A binder for this site on a cyanobacterial ketosteroid isomerase had to cover two kinds of surface at once: a greasy patch of phenylalanine and leucine, and a neighbouring polar stretch bearing acidic side chains. The structures and binding outcomes described here were computed, not measured.

Target sequence: MSKELIEQAVAGYFDNMVAMNPQGWVDNFAEDGIVYDPVGNPPSIAHETFQDFFGMLSSFFKNIEISKDSIFISANQAAVKWTMKVVAKNDKNASTEGISIFEINEAGKIQKVSAYWDDTALRSQLQGSKNS

Starting minibinder, 93 residues: MILSKEEQEELRLKALSKMKVELERLYREVAEEHGEDVDWDKVAERRQKRAEKIYRALDLAPIVLSEEEFDEYVERSIERFREDLEELVEKYR

Computed backbone of the complex, before any changes:
């Protein structure tokens, strides 16, 4: 497996999420590619749910920024440490971090991504200004 | 413009109750329209997973949206759910 193919799939995943580009994002996934985000929630098949996912993102957020802080590639997988910063529709900012594990198939498509992060921490930041 | 924590929870619970009623009604309506040559066990399974994601989005929606934006999001989610059911019916026909 070429490391370049893995890097391209990972970049396509994050860059298109930041760009709010649903089709560009989902094109990085295998037809049966699975998303665990965060791990612990019910999984999704990316090609079935991507429009709803981006509809939610565009409804809740004015801006999303994601930096890929570290990328480690071994075999057909990548482990990515990331930081995400959002501006919500209520104009509050939040910053959170996590790790995502990508499995890339022989066609260079994402077969599975598993995101490890605490979404309640994000929600608390967006809720809190008058109550915190 | 800024809702209290109690107002956010009230809005969330009201919407959750409405969505559960509306999604069940839509499921029954679609099932009556399409009859028995559909794998309804598969449709029901996939539909339930989609509904759970909608309910989880309600944890954040009243925090970041105005009441008007929230009501609009709820209505769009119900409309999208019907479209999703029609797609599932065609997939498992």
């Amino acid at each position: 497996m070429s490391k370049e193919l893995i890097e391209q799939a990972v970049a396509g995943y994050f860059d298109n999420m930041v760009a709010m580009n649903p089709q560009g994002w989902v094109d990085n996934f295998a037809e049966d590619g699975i998303v665990y985000d965060p791990v612990g929630n019910p999984p999704s098949i990316a090609h079935e749910t991507f429009q709803d996912f981006f509809g939610m993102l565009s409804s809740f957020f004015k801006n999303i920024e994601i930096s890929k802080d570290s990328i480690f590639i071994s075999a057909n997988q990548a482990a990515v440490k990331w930081t995400m910063k959002v501006v919500a529709k209520n104009d509050k900012n939040a910053s959170t971090e996590g790790i995502s594990i990508f499995e890339i198939n022989e066609a260079g498509k994402i077969q599975k991504v598993s995101a490890y992060w605490d979404d309640t921490a994000l929600r608390s930041q967006l809720q809190g200004s008058k109550n915190s | 413009m800024i809702l209290s924590k109690e107002e956010q929870e009230e809005l969330r619970l009201k919407a959750l109750s409405k969505m559960k009623v509306e999604l069940e009604r839509l499921y029954r309506e679609v099932a009556e329209e399409h009859g028995e040559d559909v794998d309804w066990d598969k449709v029901a399974e996939r539909r339930q997973k989609r509904a759970e994601k909608i309910y989880r989005a309600l944890d954040l929606a009243p925090i970041v949206l105005s009441e008007e934006e929230f009501d609009e999001y709820v209505e769009r989610s119900i409309e999208r759910f019907r479209e999703d059911l029609e797609e599932l019916v065609e997939k498992y026909r």

Binder helices 2 and 3 supplied most of the starting interface. Each round altered the running best, initially this starting design. Target residues are labelled as such; all others belong to the binder.

## Round 1: L60I and V64I

Swapping in L60I and V64I probably cost affinity, according to the prediction. On helix 2, I60 kept target F60 but lost target R123 and L126, while I64 lacked valine's backbone hydrogen bond to target N90. Both swaps preserved hydrophobicity, suggesting that shape mattered.

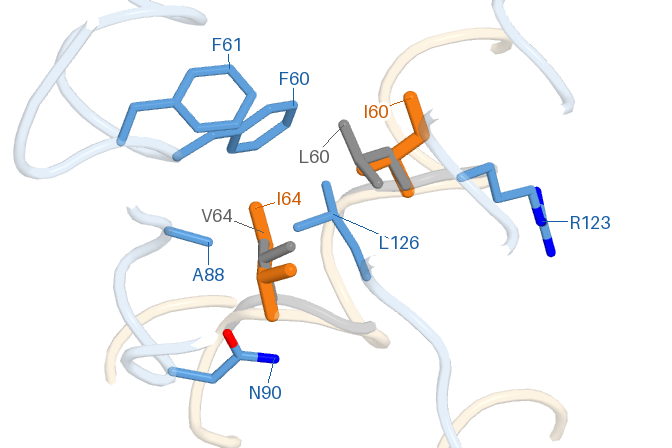
L60I and V64I near target F60, N90, R123 and L126, with old side chains gray, new ones orange and target residues blue. Each close-up shows one of several predicted models, with close polar atoms joined by dashes; the description keeps to bonds found in a majority of the models.

## Round 2: S4T and K53Y

With S4T and K53Y, predicted engagement intensified greatly. On helix 2, K53 had hydrogen-bonded to target S44; Y53 spread across target S44, T49, D52 and F53, and neighbouring I54 met target D52. Loop residue T4 only grazed target K130. The broad ring was the likelier contributor, though neither swap was tried alone. Both were carried forward.

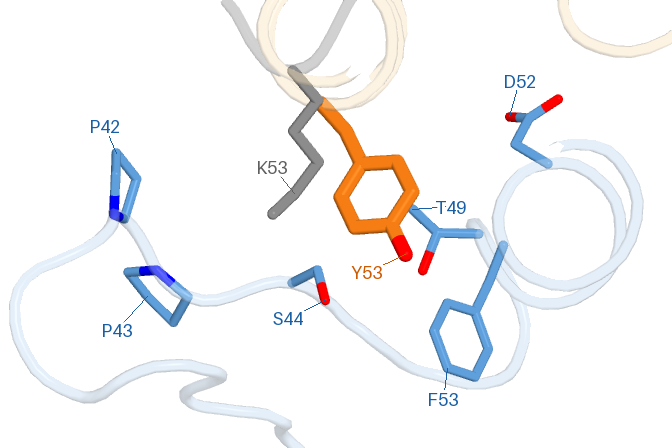
K53Y beside target S44, T49, D52 and F53.

## Round 3: I2M and L65P

The modelled effect of I2M and L65P was a large reduction in binding. Position 2 stayed peripheral, while loop residue 65 kept target F60 but lost target K89. The binder shifted, separating A57 and L60 from target F60, perhaps because proline constrained the backbone.

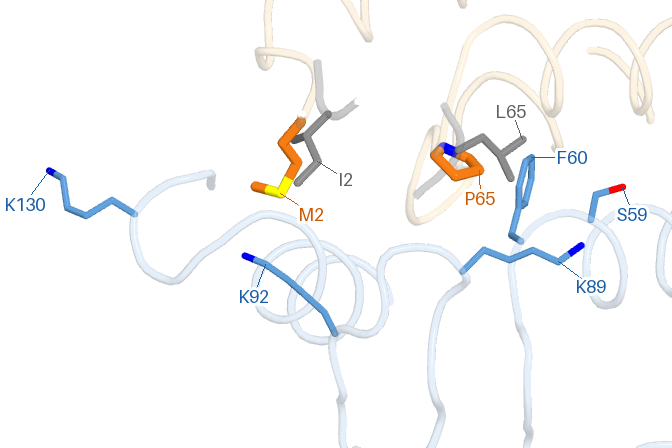
L65P and I2M with target F60, K89, K92 and K130.

## Round 4: Y53F and R80Q

The Y53F and R80Q variant was predicted to fall far below the running best. Without the hydroxyl, the ring retained target D52 and F53 but lost target S44 and T49. On helix 3, Q80 hydrogen-bonded to target Q51 but lacked arginine's salt bridge to target D52. Either loss could have mattered.

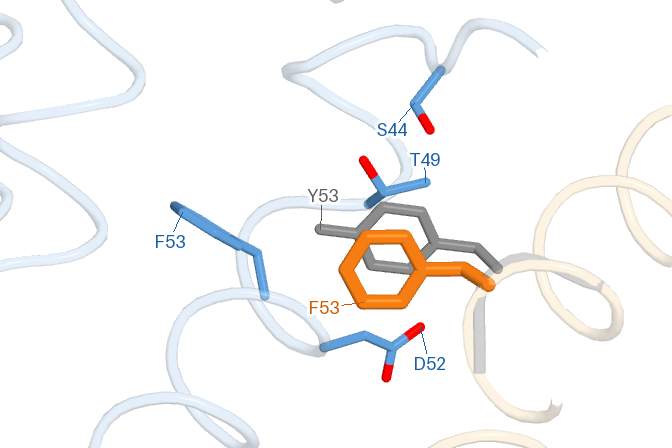
Y53F beside target S44, T49, D52 and F53.

## Round 5: Y53S

Y53S read as a probable loss in computed affinity. Serine held none of tyrosine's contacts steadily, and I54 and A57 slipped from target D52 and M56, respectively. This single swap supported tyrosine's role: a hydroxyl on a short side chain apparently could not span the surface.

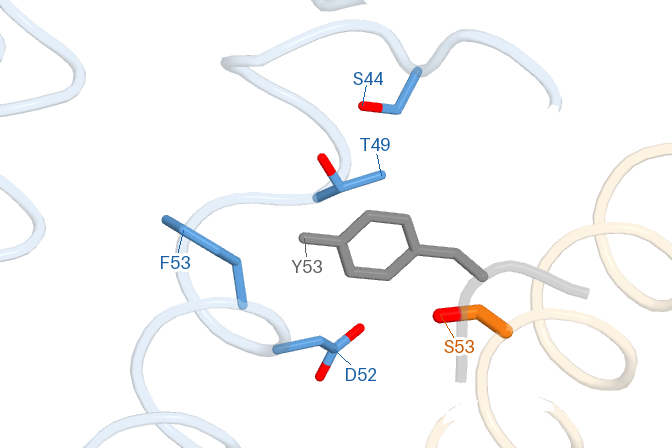
Y53S with target S44, T49, D52 and F53.

## Round 6: Q8V and I54V

With Q8V and I54V, modelled engagement persisted essentially unchanged. On helix 1, a hydrogen bond to target Q127 became a glancing contact, while V54 still rested against target D52. Neither that bond nor isoleucine's extra carbon seemed essential. The swaps were not retained.

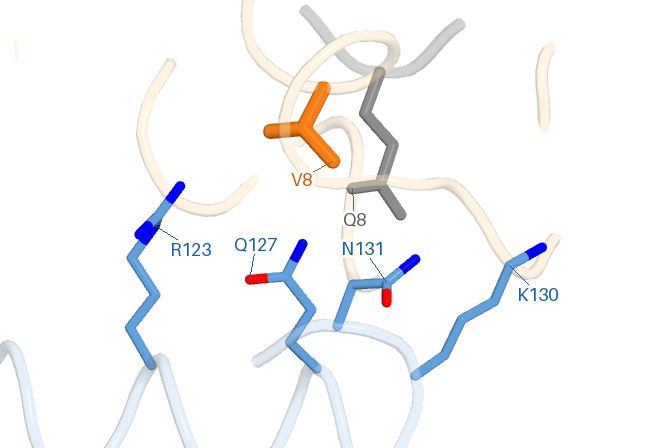
Q8V near target R123, Q127, K130 and N131.

## Round 7: Q8Y and R46G

Judged against the running best, Q8Y and R46G reduced predicted binding. Y8 brushed target R123 and Q127 without glutamine's hydrogen bond, and G46 lost the salt bridge from helix 2 to target E48. Since position 8 had tolerated valine, suspicion fell more on glycine, which can also destabilize helices.

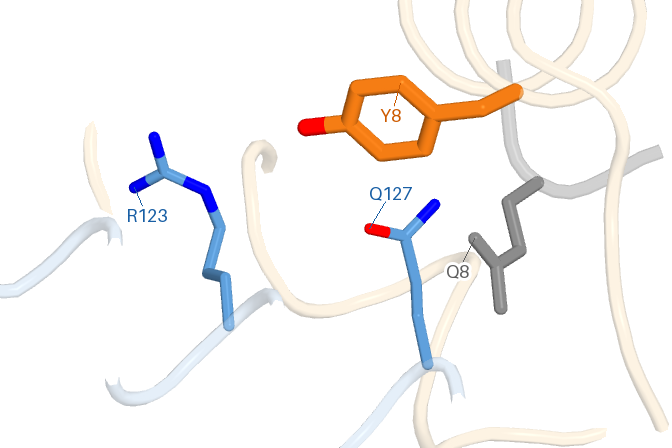
Q8Y near target R123 and Q127, with the old binder laid onto the new pose.

## Round 8: L60V and R80A

The L60V and R80A pair greatly underperformed the running best in the prediction. V60 still met target F60 and R123, but A80 lost both the contact with target Q51 and the salt bridge to target D52. R50 also lost its hydrogen bond to the target E48 backbone. These changes pointed toward R80A without isolating it.

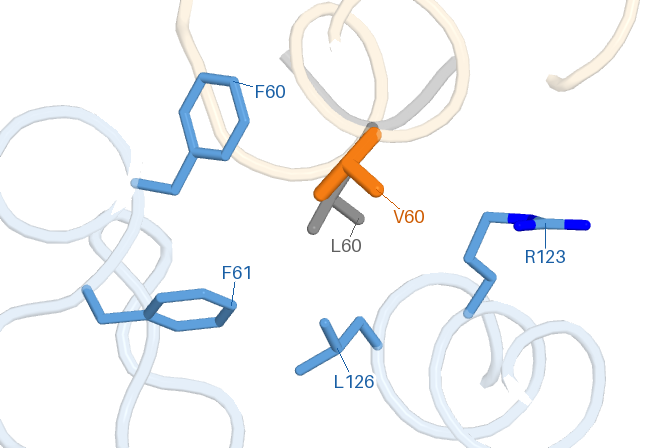
L60V among target F60, F61, R123 and L126.

## Round 9: T4W and Y73Q

T4W with Y73Q probably brought a large loss in modelled affinity. W4 found no stable partner. On helix 3, Y73 had lain against target S59 and F60; Q73 hydrogen-bonded to the serine but left the phenylalanine, as did A57. A polar bond seemed a poor substitute for aromatic cover.

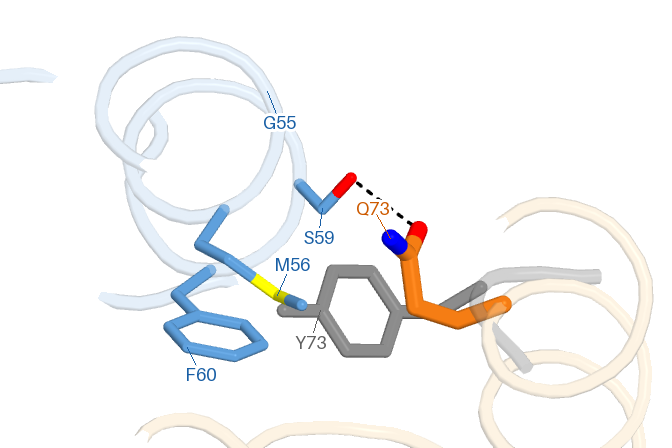
Y73Q beside target G55, M56, S59 and F60.

## Round 10: L11R and Y53F

Predicted engagement by the L11R and Y53F variant waned sharply. Position 11, on helix 1, had no lasting target contact before or after, while the ring at 53 again lost target S44 and T49. That implicated the hydroxyl, but the contacts did not explain why this pair fared worse than serine; L11R may have disturbed the binder itself.

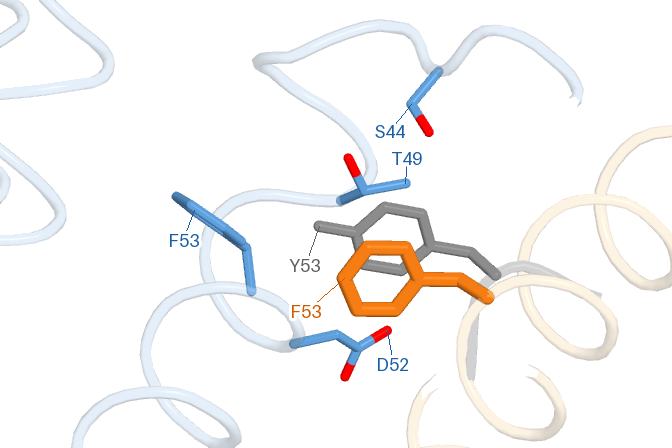
Y53F against target S44, T49, D52 and F53.

## Round 11: R46M and I63G

The computed effect of R46M and I63G was a steep reduction in binding. M46 gave up the salt bridge to target E48. Near the end of helix 2, G63 kept its backbone hydrogen bond to target N90 but had no side chain to cover target R123, L126 and Q127. Lost charge pairing and lost burial plausibly combined.

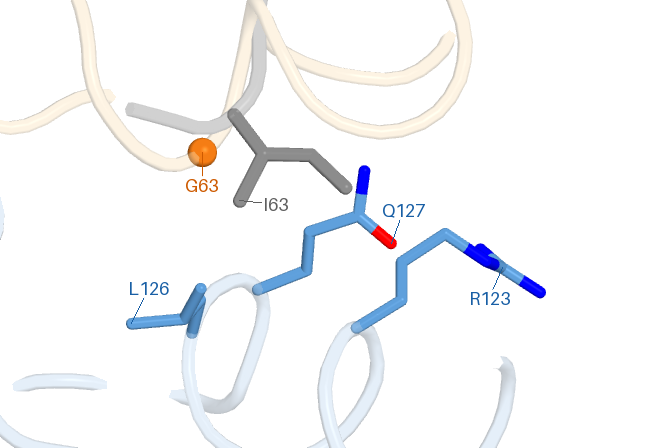
I63G near target R123, L126 and Q127.

## Round 12: R50D and I63N

The R50D and I63N variant stood far behind the running best in predicted binding. On helix 2, D50 lost arginine's hydrogen bond to the target E48 backbone and brought negative charge toward an acidic surface. N63 kept target N90 and L126 and bonded to the target R123 backbone, but lost target Q127. Repulsion and reduced hydrophobic cover were both possible causes.

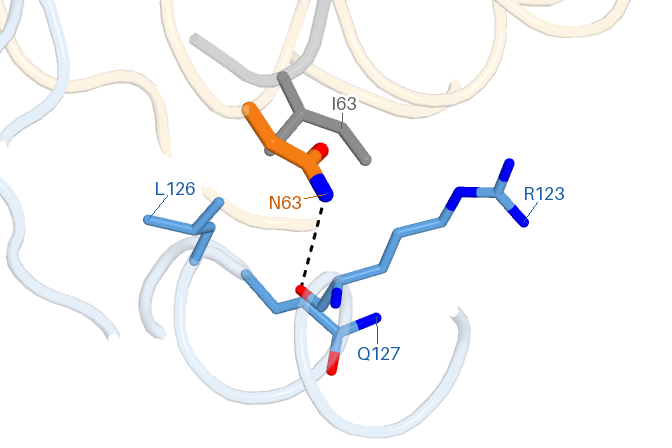
I63N with target R123, L126 and Q127.

## Round 13: K5E

K5E probably made no real difference to computed affinity. This helix 1 position kept target Q127 and let go of target N131. Tolerance of a charge reversal suggested that it contributed little, and K5 stayed.

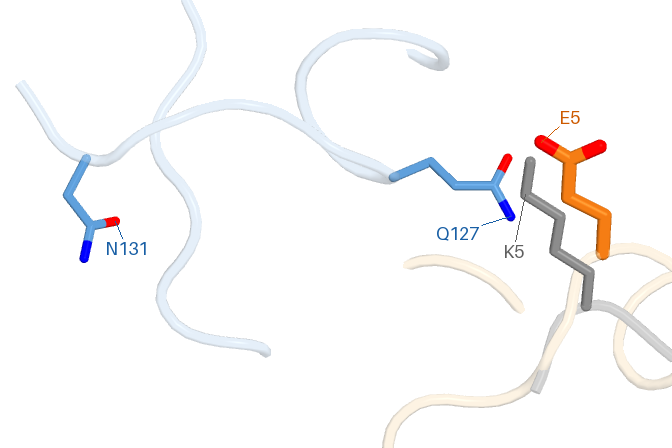
K5E beside target Q127 and N131.

## Round 14: V64I

With V64I alone, modelled engagement fell steeply. Isoleucine added contacts with target F61 and K89, yet the backbone hydrogen bond to target N90 vanished, as in round 1, and A57 left target M56 and F60. The extra carbon may have wedged the helix away: more contact at one residue need not improve the whole fit.

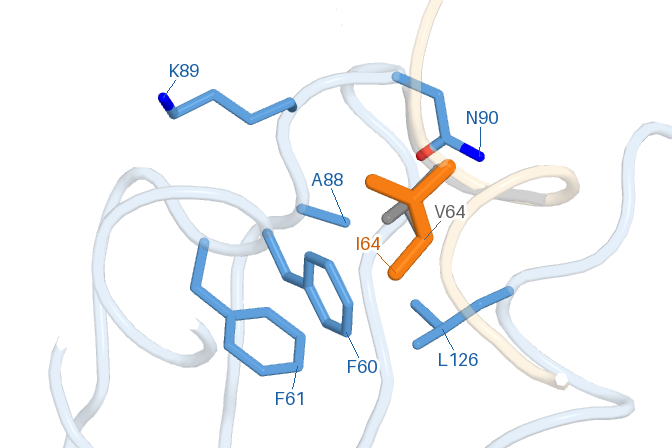
V64I among target F60, F61, A88, K89, N90 and L126.

## Round 15: Y53L and R56L

Together, Y53L and R56L reduced predicted binding. L53 merely skimmed target P42, S44 and T49, losing target D52 and F53. Further along helix 2, L56 settled against target N41 and P42 more closely than arginine had, but any benefit apparently failed to offset the missing tyrosine.

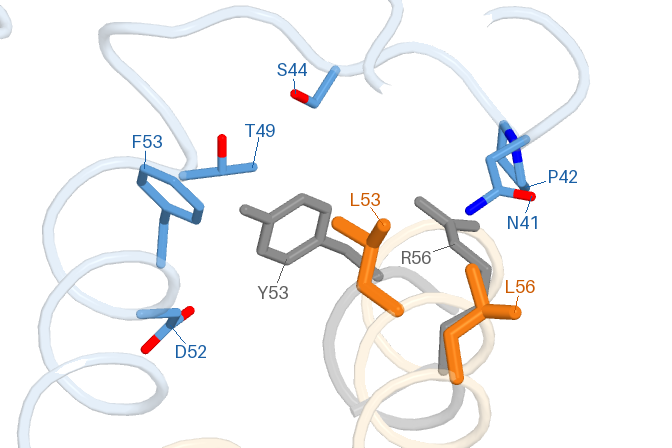
Y53L and R56L near target N41, P42, S44, T49, D52 and F53.

## Round 16: D84I

D84I was predicted to outperform the running best. On helix 3, aspartate had placed its negative charge close to that of target D52. Isoleucine made only faint contact there, so relief of repulsion was a likelier explanation than new packing. The salt bridge from K91 to target E48, lost in round 2, also returned. D84I was carried forward.

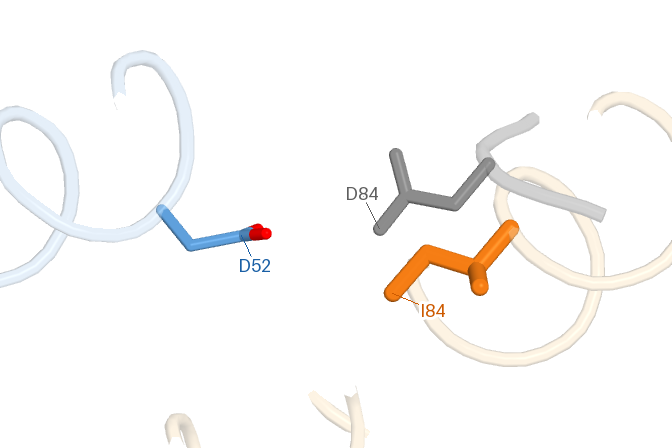
D84I beside target D52.

## Round 17: R80K

R80K read as a probable loss in predicted affinity. Arginine had hydrogen-bonded to target Q51 and formed a salt bridge with target D52; lysine only grazed the former, and K91 lost its bridge to target E48. Positive charge alone seemed insufficient without arginine's reach and broad guanidinium group.

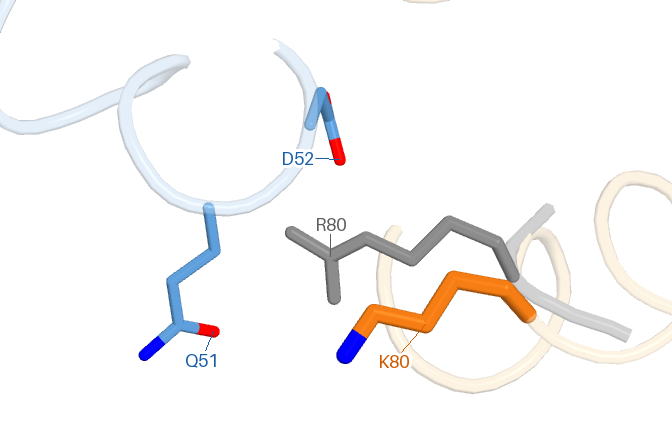
R80K near target Q51 and D52.

## What the predictions favored

The best design came from round 16, carried S4T, K53Y and D84I, and ranked far above the start, with a confidently predicted interface.

Final sequence: MILTKEEQEELRLKALSKMKVELERLYREVAEEHGEDVDWDKVAERRQKRAEYIYRALDLAPIVLSEEEFDEYVERSIERFREILEELVEKYR

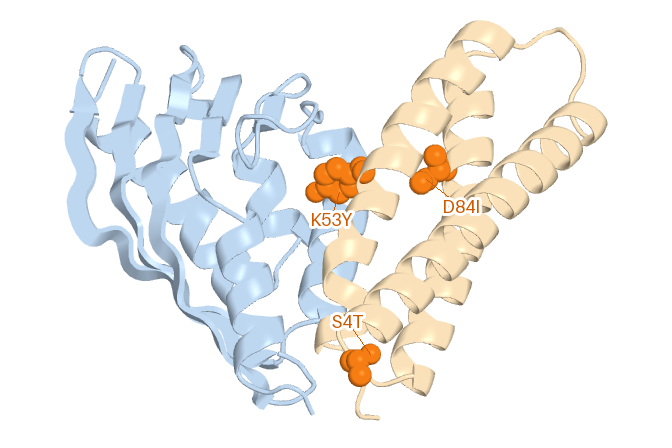
The whole final complex, with the target pale blue, the binder pale orange and side chains differing from the start as orange spheres.

Around target F60 and L126, the predictions favored closely fitted hydrophobic side chains: L60, I63, V64 and L65, with aromatic Y73 and small A57 and A61 alongside. The evidence was cleanest for valine at 64; the other tested positions in this patch changed only in pairs.

On the polar side, they favored tyrosine at 53, apparently for both ring and hydroxyl, and arginine at 80. R46, R50 and K91 supplied further positive charge toward target E48 and D52, while position 84 did better uncharged. Positions 5, 8 and 54 tolerated some change.

The predictions argued against acids facing the acidic stretch, extra bulk at 64 and lysine at 80. Less directly, they disfavored glycine or proline at contact positions, and polar replacements that traded hydrophobic cover for a hydrogen bond.